# Redesigning a nanobody against a Snodgrassella integrase domain protein

The target is an integrase arm-type DNA-binding domain-containing protein from Snodgrassella.

Target sequence: MAVHSGKRLTDSKLRNIAPNSNQLTSSSVAGLVFKPSSCTKGTGAWILHYYDKFSKKRTKLTLRHYPKMGIAAAEEEAKFLRAALK

Starting nanobody, numbered sequentially rather than by an antibody scheme: QVQLVESGGGLVQAGGSLRLSCAASGRISDINAYAWFRQAPGKEREFVAAVIGDYITKYADSVKGRFTISRDNAKNTVFLQMNSLKPEDTAVYYCAASTIVLSRGSAEDVDYWGQGTQVTVSS

Structure prediction before any mutation:
């Protein structure tokens, strides 16, 4: 999946994100999204979508949760995982 | 809930091999990583190896090249093949599972622990 050229994620946006808001896509790492919590403002999960070459299906990995894992850390971790998945 | 049951521990001479097994049951569909940790007397529980998703593996430096983590996708079983064992490998070994990827090897990220199995390596 190619990296999108959309707006960069910011802490100000994530800190104030409402529960059950739409997922946000990272512009820096293909397949990385932020999924807001269903019940708690300003929190959510970092999820990496990828094609699993063994099961031959698209699937996902949950990295860690915001704010404990910030934007930069999530993007760094996602890059590592994408390299390992190749 | 997720239940993890270890087996395969025991006493072995230095240079020998053991294979640990961990059977996972319960609500395992959300599990993103399985791992092995170990705890020697007087020490903190330390990361040994993890399998993330179906096939990404990570190892502690002290075991790399000697231990192999693997997963039987069909049977919900995780294995740790331990070769070239050293007295320093003596510890209680714990199976671990998490809803996150455990790429940092941190015990605080583990959601479920097994009861542990003793591995003793004599010199």
């Amino acid at each position: 999946m190619a990296v999108h050229s959309g707006k960069r994620l910011t802490d100000s946006k994530l800190r104030n994100i409402a529960p059950n808001s739409n997922q946000l896509t990272s512009s820096s790492v293909a397949g990385l999204v932020f999924k807001p919590s269903s019940c708690t403002k300003g929190t959510g999960a970092w999820i990496l979508h990828y094609y699993d070459k063994f099961s031959k299906k698209r699937t996902k990995l949950t990295l860690r949760h915001y704010p404990k894992m910030g934007i930069a850390a999530a993007e760094e971790e996602a890059k590592f995982l994408r390299a390992a998945l190749k | 809930q997720v239940q993890l049951v270890e087996s395969g521990g025991g006493l072995v001479q230095a240079g020998g091999s053991l294979r640990l097994s961990c059977a996972a049951s319960g609500r395992i569909s959300d599990i993103n990583a399985y791992a092995w940790f170990r705890q020697a007397p007087g020490k903190e529980r330390e990361f040994v190896a993890a399998v993330i998703g179906d096939y990404i593996t990570k190892y502690a430096d002290s075991v790399k090249g000697r231990f192999t983590i693997s997963r039987d996708n069909a049977k919900n079983t995780v294995f740790l093949q331990m070769n070239s064992l050293k007295p320093e490998d003596t510890a209680v070994y714990y199976c671990a599972a998490s809803t996150i990827v455990l790429s940092r090897g941190s015990a605080e990220d583990v959601d479920y622990w097994g009861q542990g199995t003793q591995v003793t390596v004599s010199s």

All structures and binding outcomes here are computed predictions, not measurements.

## Step 1: Asp109Tyr

Asp109, in the binder's CDR3 loop, forms a salt bridge with the target's Arg64. What happens when tyrosine takes its place?

Predicted binding is weaker, so the starting design remains the baseline, the design to beat. The tyrosine cannot be placed reliably, but losing the negative charge opposite Arg64 is a likely cause.

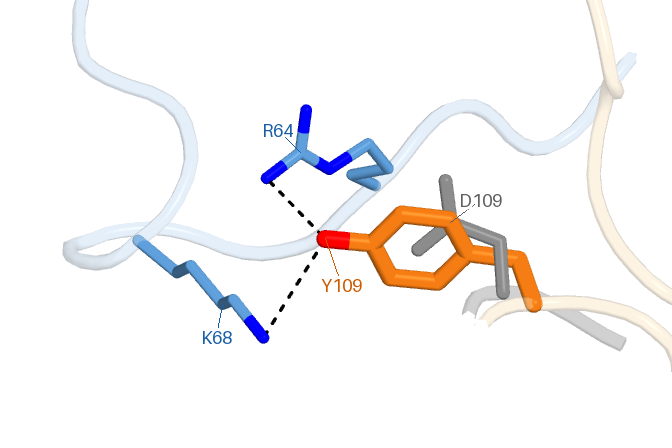
Asp109Tyr is shown with the old side chain in gray, the new one in orange, and target residues Arg64 and Lys68 in blue. Only one of the repeated predictions is pictured each time, with dashes for its possible hydrogen bonds; only those that persist from model to model count as bonds in the text.

## Step 2: Asp54Phe

In CDR2, the binder's Asp54 sits close to another negative charge, the target's Asp52. How does an uncharged phenylalanine fare here?

The modelled interface is about as good as before, and the baseline stays. Phe54 rests against Asp52. Any relief from repulsion may be offset by setting a greasy ring beside a carboxylate, which prefers water or a polar partner.

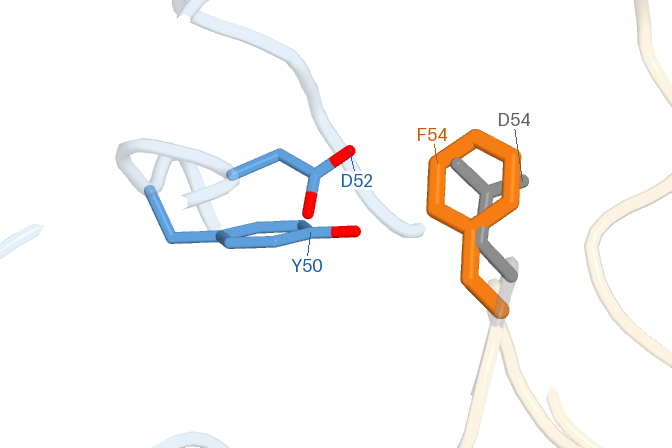
Asp54Phe is shown with the target's Tyr50 and Asp52.

## Step 3: Ile56Thr

Ile56 of CDR2 lies against Ala84 and Leu85 on a target helix. Can threonine, also branched but smaller and polar, do the same job?

Predicted binding is much weaker, and the substitution is dropped. No dependable pose emerges, though a hydroxyl plausibly suits this nonpolar patch poorly, since burying it means giving up bonds to water.

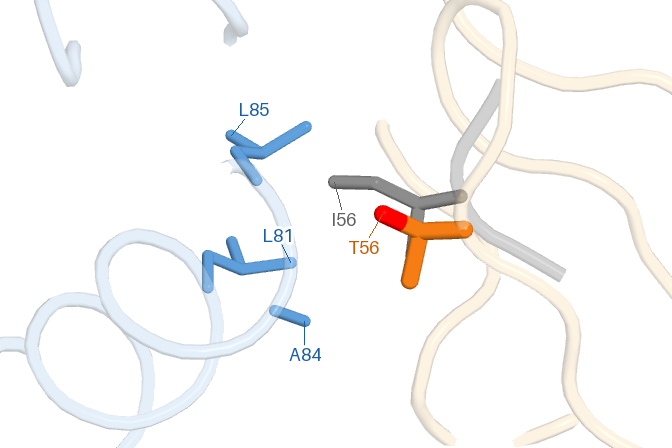
Ile56Thr appears beside target residues Leu81, Ala84 and Leu85.

## Step 4: Asn32Tyr

Asn32 in CDR1 touches Leu61 on a target strand and hydrogen-bonds to the backbone of neighboring Thr62. What does a tyrosine do here?

The modelled interface deteriorates sharply, so Asn32 stays. The new ring's position is uncertain. It may be too large for a spot so close to the target's backbone.

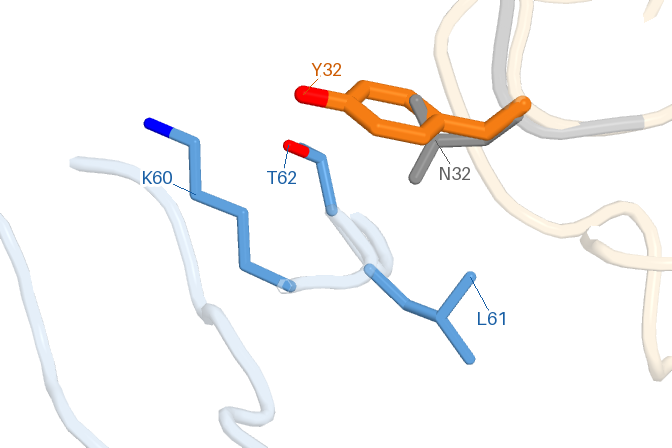
Asn32Tyr is drawn with the target's Lys60, Leu61 and Thr62.

## Step 5: Arg104Leu

The binder's Arg104, in CDR3, holds its positive charge near the target's Arg64. Does swapping it for neutral leucine make a difference?

Predicted binding hardly moves, and the baseline keeps arginine. Leu104 packs against Arg64, and the binder's Asp109 gains similar contact with it. The original repulsion may cost little because the binder's acidic Glu108 and Asp109 also pair with Arg64.

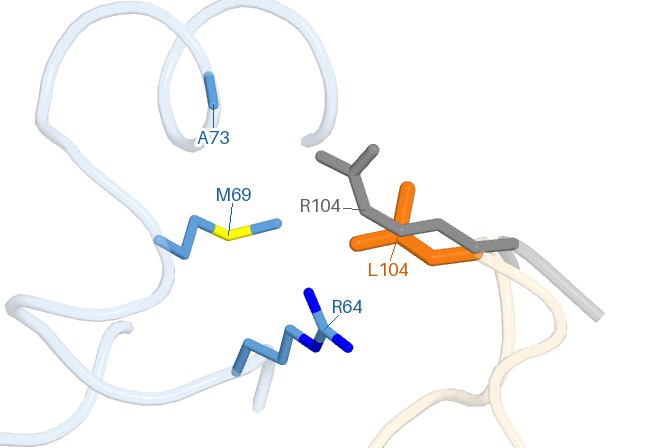
Arg104Leu is shown with target residues Arg64, Met69 and Ala73.

## Step 6: Ile56Val

The binder's Ile56 contacts Ala84 and Leu85 of the target. What comes of trimming it by one carbon, to valine?

Predicted binding is stronger, and Ile56Val enters the baseline. Val56 touches the same residues, so the contacts alone do not explain the gain; a smaller side chain may simply settle more easily. Valine has nearly the shape of threonine, which suggests that polarity is the problem in step 3.

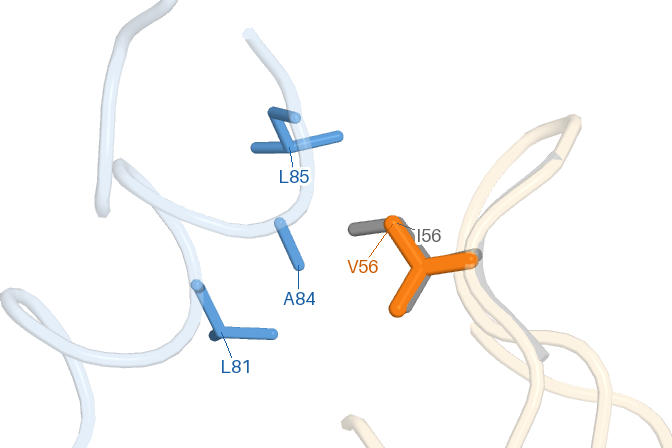
Ile56Val appears with the target's Leu81, Ala84 and Leu85.

## Step 7: Ile100Asp

Ile100 in CDR3 lies along the target's Thr62, Leu63 and Arg64. With that arginine nearby, how does a negatively charged aspartate do?

The modelled interface deteriorates badly, and the baseline is unchanged. There is no trustworthy pose to inspect. The position probably needs nonpolar bulk against the strand, which a short, charged side chain cannot supply.

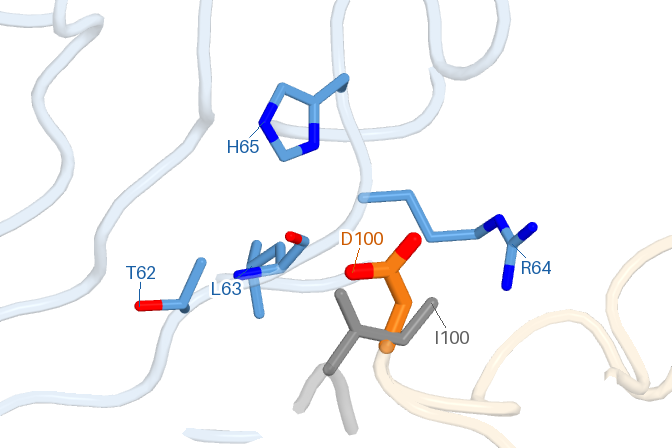
Ile100Asp is drawn with target residues Thr62, Leu63, Arg64 and His65.

## Step 8: Asp54His

The binder's Asp54 still faces the like charge of the target's Asp52. What if it becomes histidine?

The modelled interface improves, and Asp54His joins Ile56Val in the baseline. His54 hydrogen-bonds to Asp52 and leans on the target's Phe54, which the binder's framework residue Asn73 now touches too. Phenylalanine also removes the charge but brings no gain, so giving Asp52 a polar partner is probably what matters.

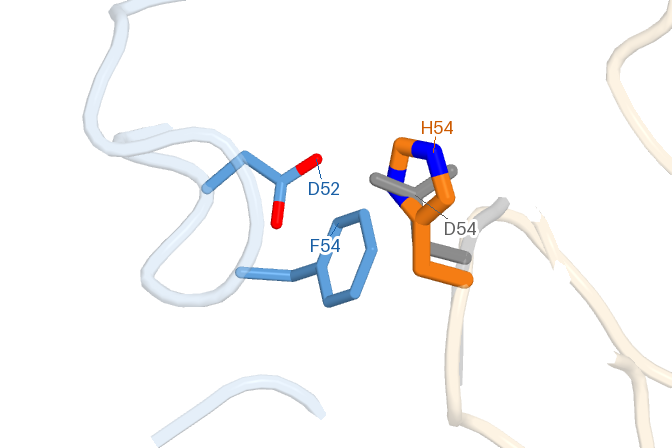
Asp54His is shown beside the target's Asp52 and Phe54.

## Step 9: Ile100Leu

In this baseline, the binder's Ile100 touches the target's Thr62 and Arg64. Does its isomer leucine behave differently?

Predicted binding is essentially unchanged, so isoleucine stays. Leu100 keeps those contacts, although the binder's Asn32 loses its hydrogen bond to the Thr62 backbone. Set beside the aspartate result, this suggests that hydrophobic bulk counts for more here than exact branching.

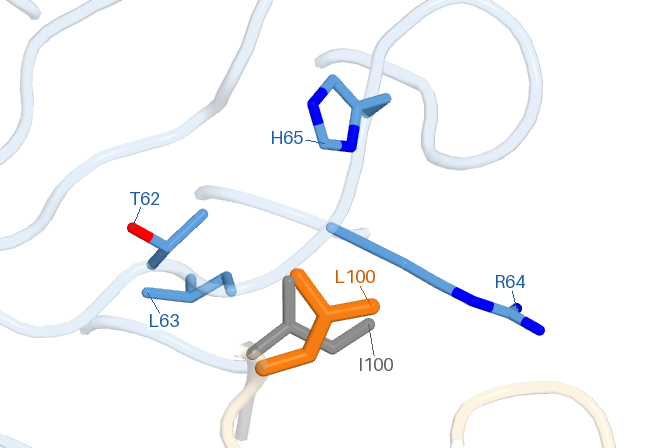
Ile100Leu appears with target residues Thr62, Leu63, Arg64 and His65.

## Step 10: Val56Phe

The binder's Val56 sits against the target helix at Ala84 and Leu85. How does this nonpolar patch respond to the larger phenylalanine?

Predicted binding is far weaker, and valine is retained. Phe56 touches the target's Leu81 and Ala84 but not Leu85. Elsewhere, binder residues Ile52, Tyr55 and Asn73 lose contact with the target's Leu81, Lys53 and Phe54, respectively. The ring seems to wedge its neighbors away, implying that this position needs to be compact as well as nonpolar.

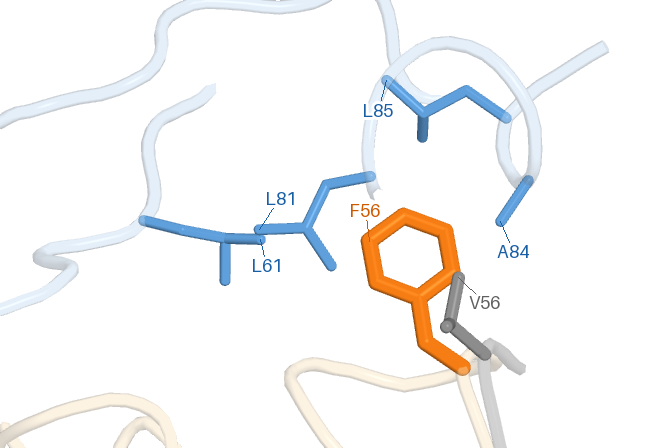
Val56Phe is drawn with the target's Leu61, Leu81, Ala84 and Leu85.

## Step 11: Gly53Pro

Gly53 in CDR2 only grazes the target's Leu61. What is the effect of a rigid proline?

The modelled interface deteriorates, so glycine stays. Pro53 does press against Leu61, and the binder's Val56 and Val101 reach the target's Phe80 and Leu81, respectively. However, the binder's Ile52 comes away from Leu61 and Leu81, and its Asn32 no longer bonds to the target backbone. Proline's restricted geometry probably reshapes the loop at a net cost.

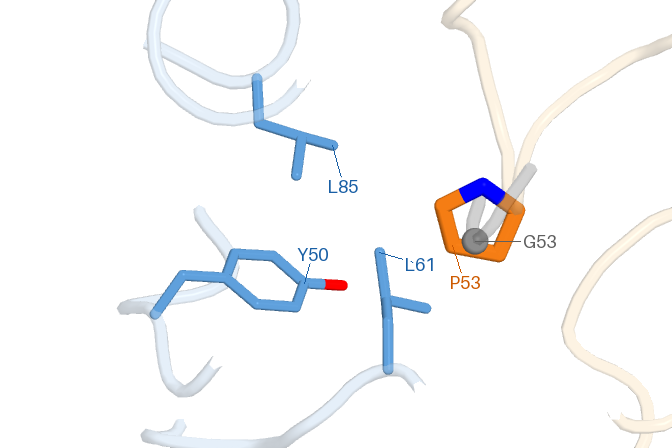
Gly53Pro is shown with target residues Tyr50, Leu61 and Leu85.

## Step 12: Asn32Ser

The binder's Asn32 contacts the target's Leu61 and bonds to the Thr62 backbone. What changes with the shorter serine?

Predicted binding stays about level, and the baseline keeps asparagine. Ser32 preserves the hydrogen bond without the Leu61 contact, while the binder's Glu108 loses its salt bridge to the target's Arg64. A small polar side chain that reaches the backbone appears to be enough.

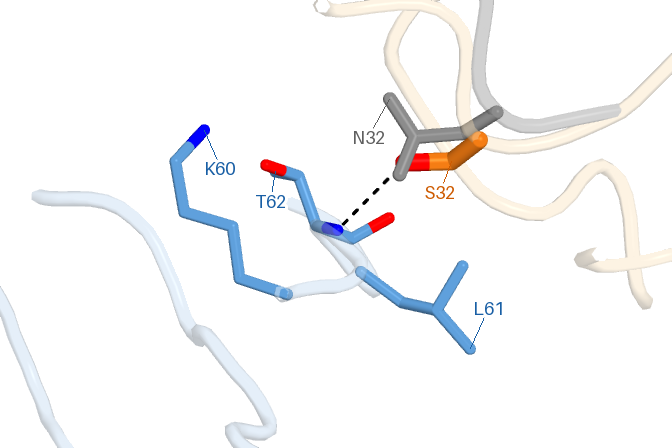
Asn32Ser appears beside the target's Lys60, Leu61 and Thr62.

## Step 13: Asp109Asn

The binder's Asp109 pairs with the target's Arg64. Can asparagine, similar in shape but neutral, stand in?

Predicted binding is much weaker, and the substitution is discarded. Asn109 scarcely reaches Arg64, and the binder's Arg104 is no longer close to that residue. The binder's Asn73 also leaves the target's Phe54, though its Val101 gains contact with the target's Leu81. With both neutral replacements faring poorly, the charge itself looks important.

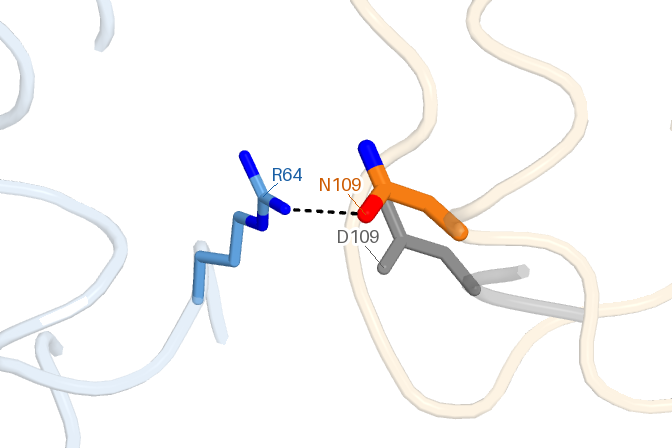
Asp109Asn is drawn with the target's Arg64.

## Step 14: Ser103Val

Ser103 in CDR3 touches Glu77 on the target helix and hydrogen-bonds to it. What happens with valine, whose side chain cannot make that bond?

The modelled interface improves, and Ser103Val is carried forward. Val103 nestles against the target's Glu77, Phe80 and Leu81, and the binder's Val101 now reaches Leu81 as well. Covering this hydrophobic surface probably outweighs a hydrogen bond that water can replace.

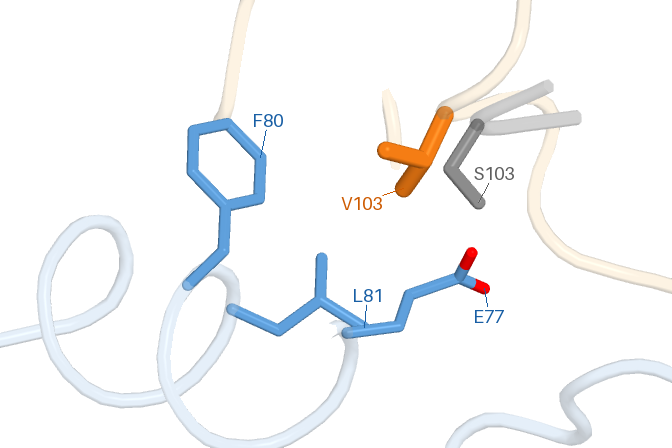
Ser103Val is shown with target residues Glu77, Phe80 and Leu81.

## Step 15: Lys58Ala

Lys58 in CDR2 makes no lasting contact with the target. Does cutting it back to alanine matter?

Predicted binding is weaker, so lysine remains. Ala58 has no consistent target partner either. Even so, the binder's Asn32 loses its bond to the target backbone, and its Val101 and Arg104 stop packing against the target's Leu63 and Arg64, respectively. No direct contact explains this; the effect may pass through loop shape or overall charge.

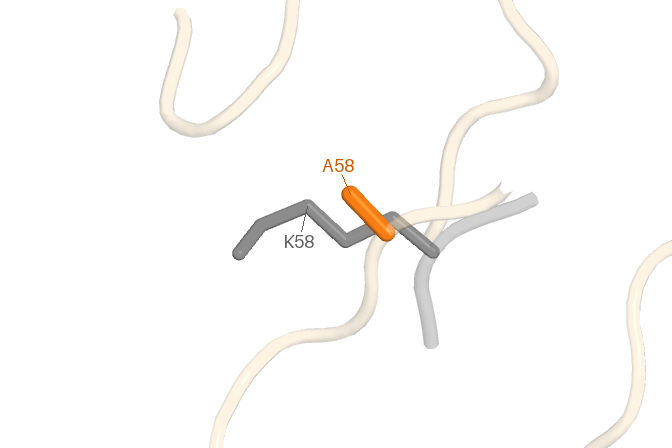
Lys58Ala is shown with no target residue near enough to draw.

## Step 16: Asn32Trp

The binder's Asn32 still touches the target's Leu61 and bonds to the Thr62 backbone. How does tryptophan fare next to that leucine?

The modelled interface deteriorates severely, and Asn32 is kept. The tryptophan has no reliable placement. Since serine is tolerated and tyrosine is not, a lack of room is the likely explanation.

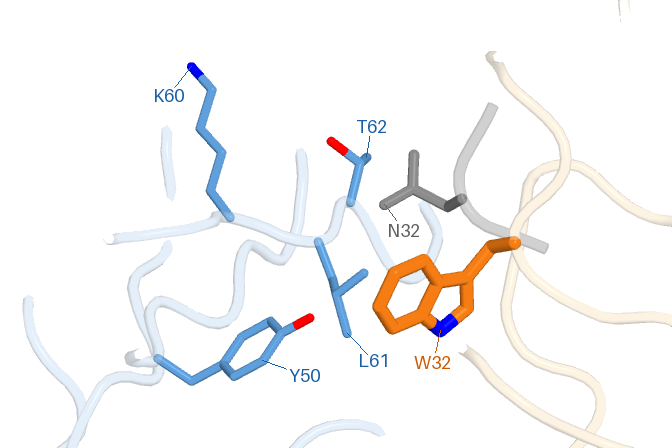
Asn32Trp appears with the target's Tyr50, Lys60, Leu61 and Thr62.

## The final design: Asp54His/Ile56Val/Ser103Val

The best design is the baseline set in step 14, Asp54His/Ile56Val/Ser103Val. Its predicted binding is far stronger than that of the starting nanobody, and its interface is modelled with moderate confidence.

Final sequence: QVQLVESGGGLVQAGGSLRLSCAASGRISDINAYAWFRQAPGKEREFVAAVIGHYVTKYADSVKGRFTISRDNAKNTVFLQMNSLKPEDTAVYYCAASTIVLVRGSAEDVDYWGQGTQVTVSS

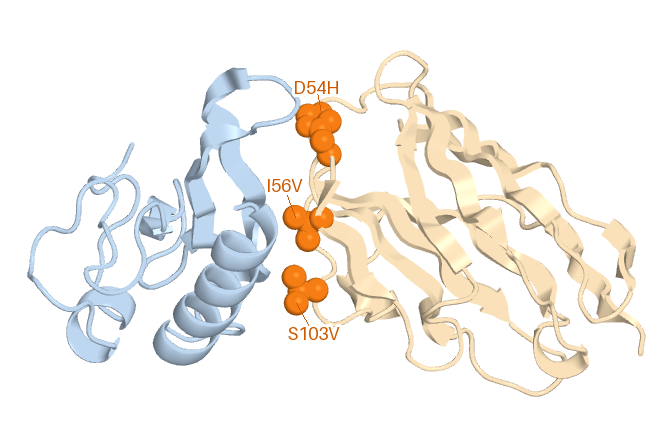
The whole final complex shows the target in pale blue and the binder in pale orange, with the side chains changed by Asp54His/Ile56Val/Ser103Val as orange spheres.

## What this target wants from a binder

The predictions favor compact nonpolar side chains against the target helix, with the binder's Val56 on Ala84 and Leu85 and its Val103 on Glu77, Phe80 and Leu81. The binder's Ile52 and Val101 span helix and strand, and its Tyr55 links the target's Leu85 to the loop at Lys53 and Phe54, though no substitution tests these positions.

Along the target strand from Leu61 to Arg64, the models prefer isoleucine or leucine at binder position 100 and a small hydrogen-bonding residue at 32, while the binder's Val101 pairs backbone to backbone with the target's Thr62. They also favor a negative charge at binder position 109, alongside Glu108, for the target's Arg64, and a hydrogen-bonding histidine at binder position 54 for the target's Asp52.

In the binder, the predictions argue against large rings at 32 and 56, a polar group at 56, aspartate at 100 and a neutral residue at 109. They also favor keeping Gly53 and Lys58, where the substitutions tried disturb contacts elsewhere even though the original residues have little or no hold on the target.